Q: The target is small nuclear ribonucleoprotein E from Carpediemonas membranifera.

Target sequence: MNRKSAKGVLEPINQVYSYLKDKETVTVWLRDMRDFFIKGRIVGFDEFMNLTLADAIEVNRKKDTQRPIGTILLKGENVLLISQQK

Starting antibody Fv: VH: QVQLVQSGAEVKKPGASVKVSCKASGYTFTDSRINWVRQATGQGLEWMGGMNIARGTIGYAQKFQGRVTMTTNTAISTAYMELSSLRSEDTAVYYCVRSPYGPMFIPEPDVDVPWGQGTLVTVSS VL: QSVLTQPPSASGTPGQRVTISCSGSSSNIGGYIVSWYQQLPGTAPKLLIYSDDDRPSGVPDRFSGSKSGTSASLAIGGLQSEDEADYYCAALGFSRGIIEVFGGGTRLTVL

In silico complex, binder last:
């Protein structure tokens, strides 16, 4: 399920920039992949919301397992939702 | 040495077009964003548009939408800005500028951010 | 009229601290990346501040940037005669692609 703002705009670039600037670890939920989410620190992004995540961890929700996956690029079209880790 | 070198000054009549070139050297051209900014004599800076060279994407300022075209030739590390239907108020110095952020919006602590030397375009009848 | 509002002029005496404001809306400064440029007479501008408050190598630490809400500020401490120049804020934003807006510029005079 895609989650968009009420205006039909994806997660605002300013919020992504805030996460990068504050060196926050985020949780990234993927389209069409309900069994996994990615935790990591945003270290780059572009106008398509493609993301570079450092220290990324793949979290399997069904098996309750975690796998370190290093630095990755996530294509913006596959990103459903980005949230603060808490 | 990171440089942006622009084509020479141009004198044009109203209604004509001008194409300004901007050759980059000293860095990997495709790992950059290039902006075009103009400044009329005694006036402020006005953004015309920008390019993410790595992604091949362009954003134009609303004011110039429909009159400006920005292109590249990556084989020779050159960006171009063409402005059509020229008017006297288009008389200005036109700059190309390397973005400090690169193709990804990543803060880079020591990036050289050169401006081109500027290209004077004079539109007179 | 520019989308970002700067005072048209500012002044100070050597050694003082001067602040140049840049006001916008939530659609530019409040959600966007701010940079500052210095333009000495007869020259192309140069970058002073990027990413709201970061300085490139070679820019003295007496130049500092800050951002709060829909406003940004450039502060110049220990004012020197060579600081006499035009100063522009810029905000990088996202709408239908990448856009950037400039302030109208502030002419700083060192008295």
């Amino acid at each position: 399920m895609n989650r968009k703002s009420a205006k039909g705009v994806l997660e605002p670039i300013n919020q992504v920039y805030s996460y990068l600037k504050d060196k926050e670890t985020v949780t990234v939920w993927l389209r069409d992949m309900r069994d996994f989410f990615i935790k990591g620190r945003i270290v780059g992004f572009d106008e398509f919301m493609n993301l570079t995540l450092a220290d990324a961890i793949e979290v399997n929700r069904k098996k309750d397992t975690q796998r370190p996956i290093g630095t990755i690029l996530l294509k913006g079209e596959n990103v459903l939702l980005i949230s603060q880790q808490k | 040495q990171v440089q942006l070198v622009q084509s020479g000054a141009e004198v044009k009549k109203p209604g004509a077009s001008v194409k300004v070139s901007c050759k980059a050297s000293g860095y990997t051209f495709t790992d950059s964003r290039i902006n075009w900014v103009r400044q009329a004599t005694g006036q402020g800076l006005e953004w015309m548009g920008g390019m993410n060279i790595a992604r091949g994407t362009i954003g134009y300022a609303q004011k110039f939408q429909g009159r400006v075209t920005m292109t590249t030739n990556t084989a020779i590390s050159t960006a171009y800005m063409e402005l059509s239907s020229l008017r006297s108020e288009d008389t200005a110095v036109y700059y190309c500028v390397r973005s400090p952020y690169g193709p990804m919006f990543i803060p880079e602590p020591d990036v050289d951010v050169p401006w081109g030397q500027g290209t004077l375009v004079t539109v007179s009848s | 009229q520019s989308v970002l509002t700067q005072p048209p002029s500012a002044s100070g005496t050597p050694g003082q601290r001067v602040t140049i404001s840049c006001s916008g809306s939530s659609s530019n400064i409040g959600g966007y990346i701010v940079s500052w440029y210095q333009q000495l007479p007869g020259t192309a501008p140069k970058l002073l501040i990027y990413s709201d408050d970061d300085r490139p190598s070679g820019v003295p630490d007496r130049f500092s940037g800050s951002k709060s809400g829909t406003s940004a500020s450039l502060a110049i401490g220990g004012l020197q005669s060579e600081d006499e120049a035009d100063y522009y804020c810029a905000a990088l934003g996202f709408s239908r692609g990448i856009i950037e807006v400039f302030g109208g510029g502030t002419r700083l005079t060192v008295l």

A: All structures and binding effects here are computed predictions, not measurements.

Q: Numbering each chain sequentially, what do light-chain G31Y in CDR-L1 and D52S in CDR-L2 do?

A: They are predicted to impair binding severely. In the starting design, Gly31 grazes target Asn14, while Asp52 hydrogen-bonds to and packs against target Tyr17. Serine may be too short to keep that bond, but the variant has no reliable pose to confirm it.

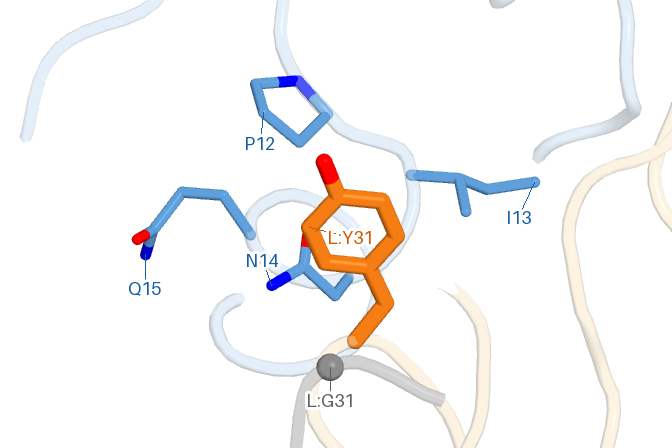
Light-chain G31Y overlaid on the earlier pose near target Ile13 and Asn14, with the old side chain gray, the new one orange and target residues blue. Dashes in these pictures mark polar contacts in a single prediction; the discussion ignores those that don't recur across predictions.

Q: What about heavy-chain P103R and I106T, both in CDR-H3?

A: This pair is predicted to improve binding and becomes the running best. Pro103 brushes target Asp46; Arg103 also reaches Glu47, and its positive charge may suit that acidic patch. Ile106 packs on target Gly44, whereas the smaller Thr106 lightly touches Leu20, Val43 and Gly44. Heavy-chain Arg55 gains packing on target Glu47, and Pro107 on target Val43. Neither mutation can be credited alone.

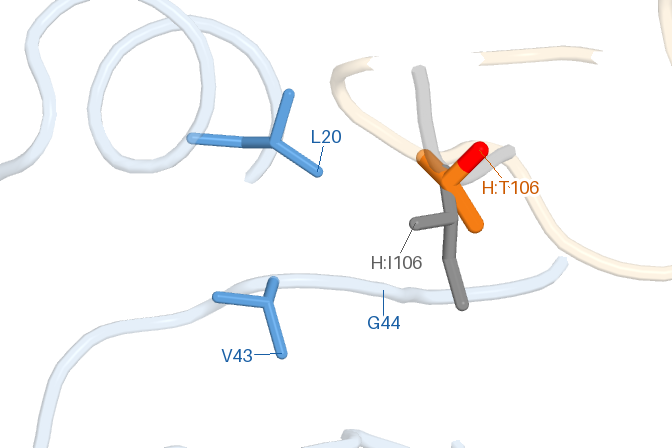
Heavy-chain I106T beside target Leu20, Val43 and Gly44.

Q: How do light-chain S51L in CDR-L2 and F94Y in CDR-L3 fare?

A: They are predicted to impair binding greatly, leaving no dependable pose. In the running best, Ser51 makes a backbone hydrogen bond with target Lys21, and Phe94 rests against target Ile13, Asn14, Tyr17 and Phe45. Leucine's bulk or tyrosine's hydroxyl may fit poorly there.

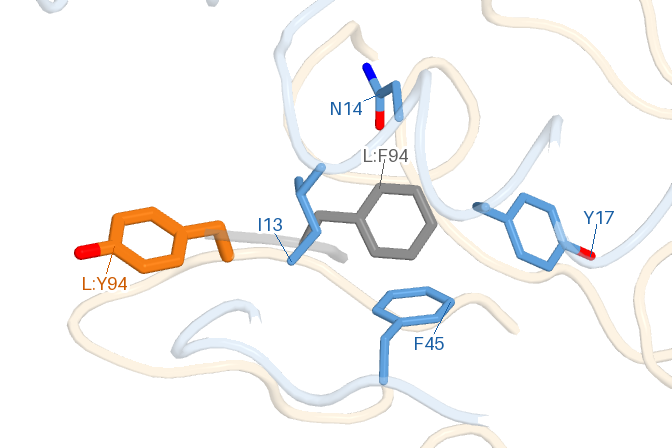
Light-chain F94Y overlaid on the earlier pose, with target Ile13, Asn14, Tyr17 and Phe45.

Q: And heavy-chain F105D in CDR-H3 with light-chain D52K?

A: The variant is predicted to impair binding sharply and cannot be placed confidently. Phe105 packs on target Phe45, and their backbones share a hydrogen bond. Aspartate would replace that ring with negative charge near target Asp46, while Lys52 cannot accept a hydrogen bond from target Tyr17 as Asp52 can.

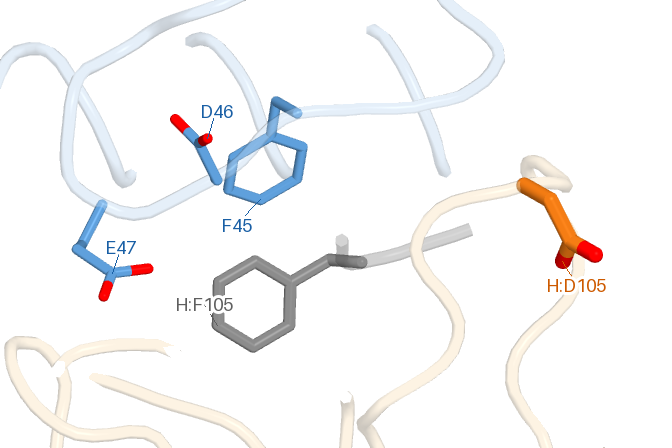
Heavy-chain F105D overlaid on the earlier pose, with target Phe45, Asp46 and Glu47.

Q: What comes of light-chain G31H and F94A?

A: Together they are predicted to impair binding. His31 packs on and hydrogen-bonds to target Asn14, which glycine only grazes. Ala94, however, keeps just Ile13 from the target patch under Phe94. The lost ring plausibly outweighs the new bond.

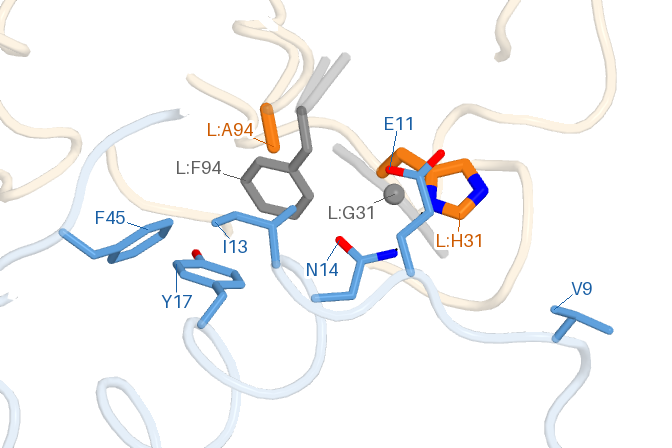
Light-chain F94A and G31H near target Ile13, Asn14, Tyr17 and Phe45.

Q: What if light-chain G31F is paired with S51A?

A: This is predicted to impair binding heavily, and no trustworthy pose emerges. Phenylalanine adds bulk where Gly31 skims target Asn14. Alanine removes the hydroxyl of Ser51, whose bond with target Lys21 involves backbone. Which mutation matters is unresolved.

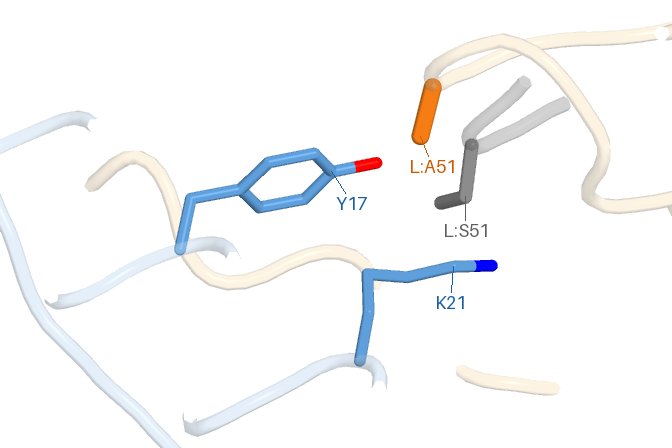
Light-chain S51A overlaid on the earlier pose, with target Tyr17 and Lys21.

Q: How about heavy-chain R55Y in CDR-H2 and D110P in CDR-H3?

A: They are predicted to improve binding, so both join the running best. Arg55 packs on target Glu47 and Phe48; Tyr55 packs on Asp46 and Phe48 and hydrogen-bonds to Asp46. A ring bearing a hydroxyl seems suited to this aromatic and acidic spot. Heavy-chain Met104 gains target Leu51, while light-chain Phe94 loses target Asn14. Position 110 makes no lasting contact either way, though proline could contribute by stiffening the loop.

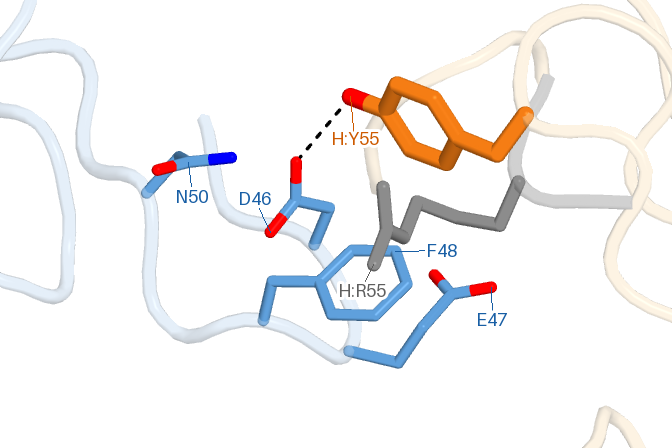
Heavy-chain R55Y with target Asp46, Glu47, Phe48 and Asn50, the old binder overlaid on the new pose.

Q: What do heavy-chain N52Q in CDR-H2 and light-chain Y32L in CDR-L1 do?

A: They are predicted to impair binding. Asn52 hydrogen-bonds to target Glu47, but the longer Gln52 merely brushes it, suggesting that reach matters. Light-chain position 32 only skims target Tyr17 with either residue. Heavy-chain Tyr55 adds packing on target Glu47, apparently too little to compensate.

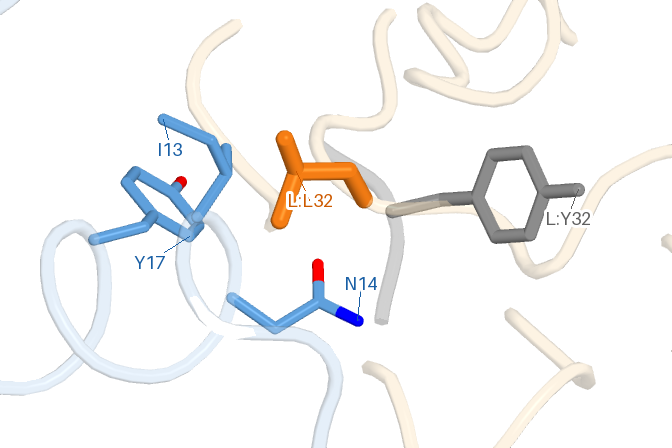
Light-chain Y32L near target Ile13, Asn14 and Tyr17.

Q: And heavy-chain Y55A with light-chain I98Y in CDR-L3?

A: These are predicted to impair binding substantially. Ala55 still meets target Phe48 but gives up tyrosine's hydrogen bond and packing with Asp46. Heavy-chain Met104 also loses target Asn50 and Leu51. Tyr98 packs on target Glu47 as isoleucine does, so the contacts point toward position 55 without isolating it.

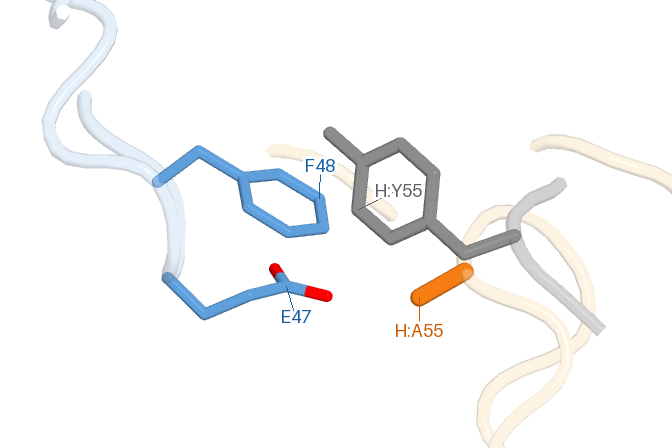
Heavy-chain Y55A with target Glu47 and Phe48, the old binder overlaid on the new pose.

Q: What happens with light-chain S51D and D52F?

A: The pair is predicted to impair binding. Asp51 takes over the hydrogen bond and packing with target Tyr17, while Phe52 makes no stable contact. Ser51's backbone bond with target Lys21 disappears, as does the salt bridge from light-chain Asp53 to that lysine. Shifting the aspartate seems to keep the tyrosine at the lysine's expense.

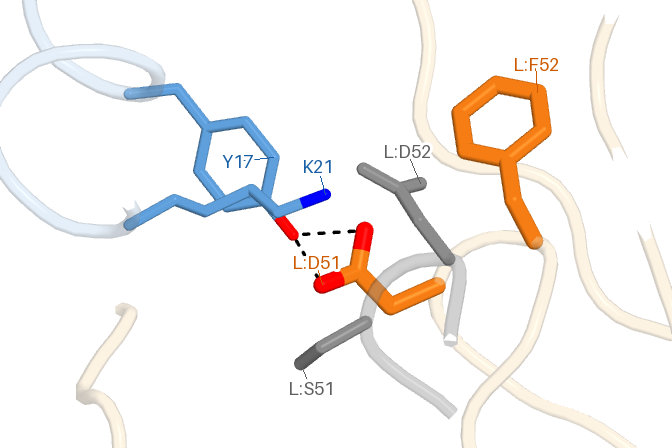
Light-chain S51D and D52F beside target Tyr17 and Lys21.

Q: How do heavy-chain P107V in CDR-H3 and light-chain I33L in CDR-L1 turn out?

A: They are predicted to impair binding, and the pose moves. Val107 keeps proline's contact with target Leu20 but loses Val43. Leu33 retains target Tyr17 and adds Ile13, which light-chain Tyr32 also reaches. Meanwhile, light-chain Ser51 and Asp52 lose their hydrogen bonds, and heavy-chain Met104 leaves target Leu51. Even conservative swaps apparently disturb the wider fit.

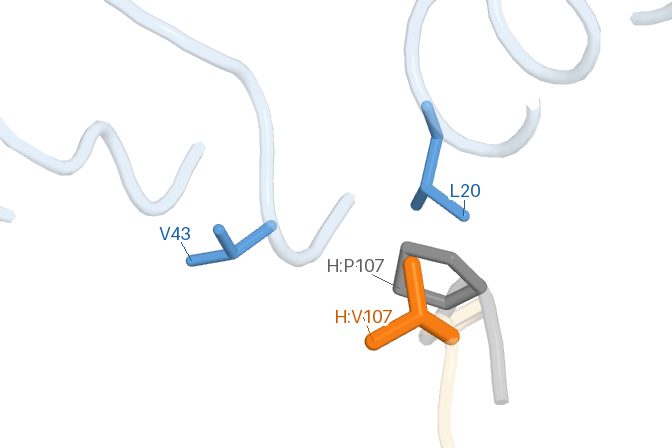
Heavy-chain P107V beside target Leu20 and Val43.

Q: What about heavy-chain M104Y in CDR-H3 with light-chain N28E in CDR-L1?

A: This variant is predicted to impair binding markedly. Met104 lies against target Phe45, Asn50 and Leu51, whereas Tyr104 meets Phe45 and Asp46. A flexible chain probably settles where a rigid ring cannot. Position 28 has no persistent contact before or after, though an indirect effect remains possible.

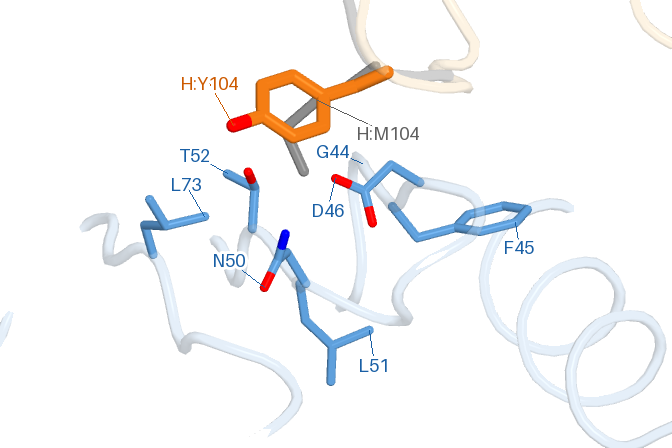
Heavy-chain M104Y near target Phe45, Asp46, Asn50 and Leu51.

Q: And heavy-chain T106S with light-chain D52N?

A: They are predicted to impair binding. Ser106 keeps threonine's faint contacts with target Leu20, Val43 and Gly44. Asn52 only grazes target Tyr17, losing aspartate's packing and hydrogen bond. The charged carboxylate is probably the better acceptor for the tyrosine hydroxyl.

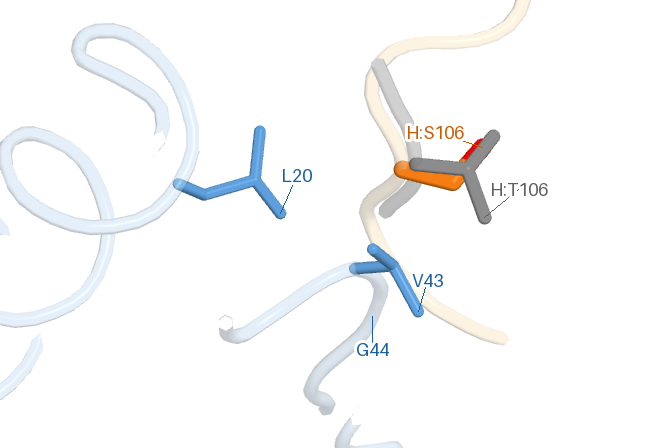
Heavy-chain T106S beside target Leu20, Val43 and Gly44.

Q: What do light-chain N28Q and F94K bring?

A: The two are predicted to impair binding. Gln28, like asparagine, has no steady contact. Lys94 keeps target Ile13 and gains packing and a hydrogen bond with Asn14, but loses phenylalanine's contact with Phe45. Heavy-chain Tyr55 picks up target Glu47. These gains seem not to replace the aromatic packing.

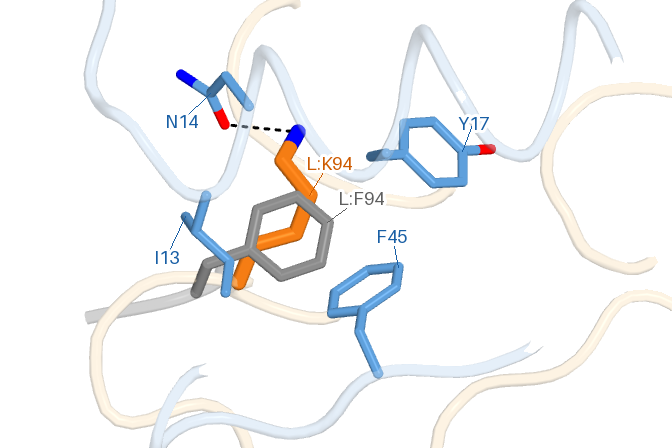
Light-chain F94K with target Ile13, Asn14, Tyr17 and Phe45.

Q: How about heavy-chain R33K in CDR-H1 with F105S?

A: They are predicted to impair binding drastically, with no credible pose. Arg33 forms a salt bridge with target Glu47; lysine keeps the charge but changes its geometry. Serine removes the ring that Phe105 sets against target Phe45. Either could be responsible.

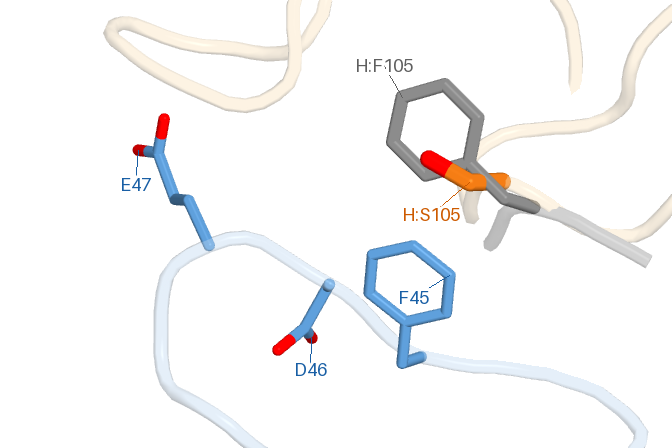
Heavy-chain F105S overlaid on the earlier pose, with target Phe45, Asp46 and Glu47.

Q: Which design is best overall?

A: The one carrying heavy-chain R55Y, P103R, I106T and D110P, with the light chain unchanged. It is predicted to bind far better than the start, with moderate confidence in its modelled interface.

Its sequence: VH: QVQLVQSGAEVKKPGASVKVSCKASGYTFTDSRINWVRQATGQGLEWMGGMNIAYGTIGYAQKFQGRVTMTTNTAISTAYMELSSLRSEDTAVYYCVRSPYGRMFTPEPPVDVPWGQGTLVTVSS VL: QSVLTQPPSASGTPGQRVTISCSGSSSNIGGYIVSWYQQLPGTAPKLLIYSDDDRPSGVPDRFSGSKSGTSASLAIGGLQSEDEADYYCAALGFSRGIIEVFGGGTRLTVL

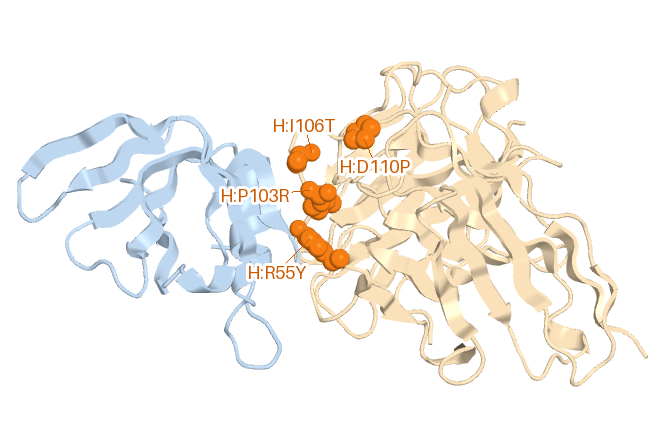
The final complex, with the target pale blue, the binder pale orange and side chains that differ from the start as orange spheres.

Q: What does this target want from a binder?

A: The predictions favor hydrophobic packing around target Phe45, from flexible heavy-chain Met104 and aromatic heavy-chain Phe105 and light-chain Phe94, with heavy-chain Pro107 covering target Leu20 and Val43. The target's stretch from Asp46 to Phe48 suits heavy-chain Tyr55, with its ring and hydroxyl. Target Glu47 takes a positive charge from heavy-chain Arg33, a short hydrogen-bond donor in heavy-chain Asn52, and packing from light-chain Ile98.

On the target's helix, Tyr17 favors light-chain Ile33 and the carboxylate of light-chain Asp52. Target Lys21 pairs with light-chain Ser51 and the acidic Asp53 and Asp54.

The predictions discourage removing the interface's aromatic rings, putting a ring at heavy-chain 104 or light-chain 31, rearranging the CDR-L2 aspartates, or trading packing for a lone hydrogen bond. Because the mutations come in pairs, each single-position preference remains an inference.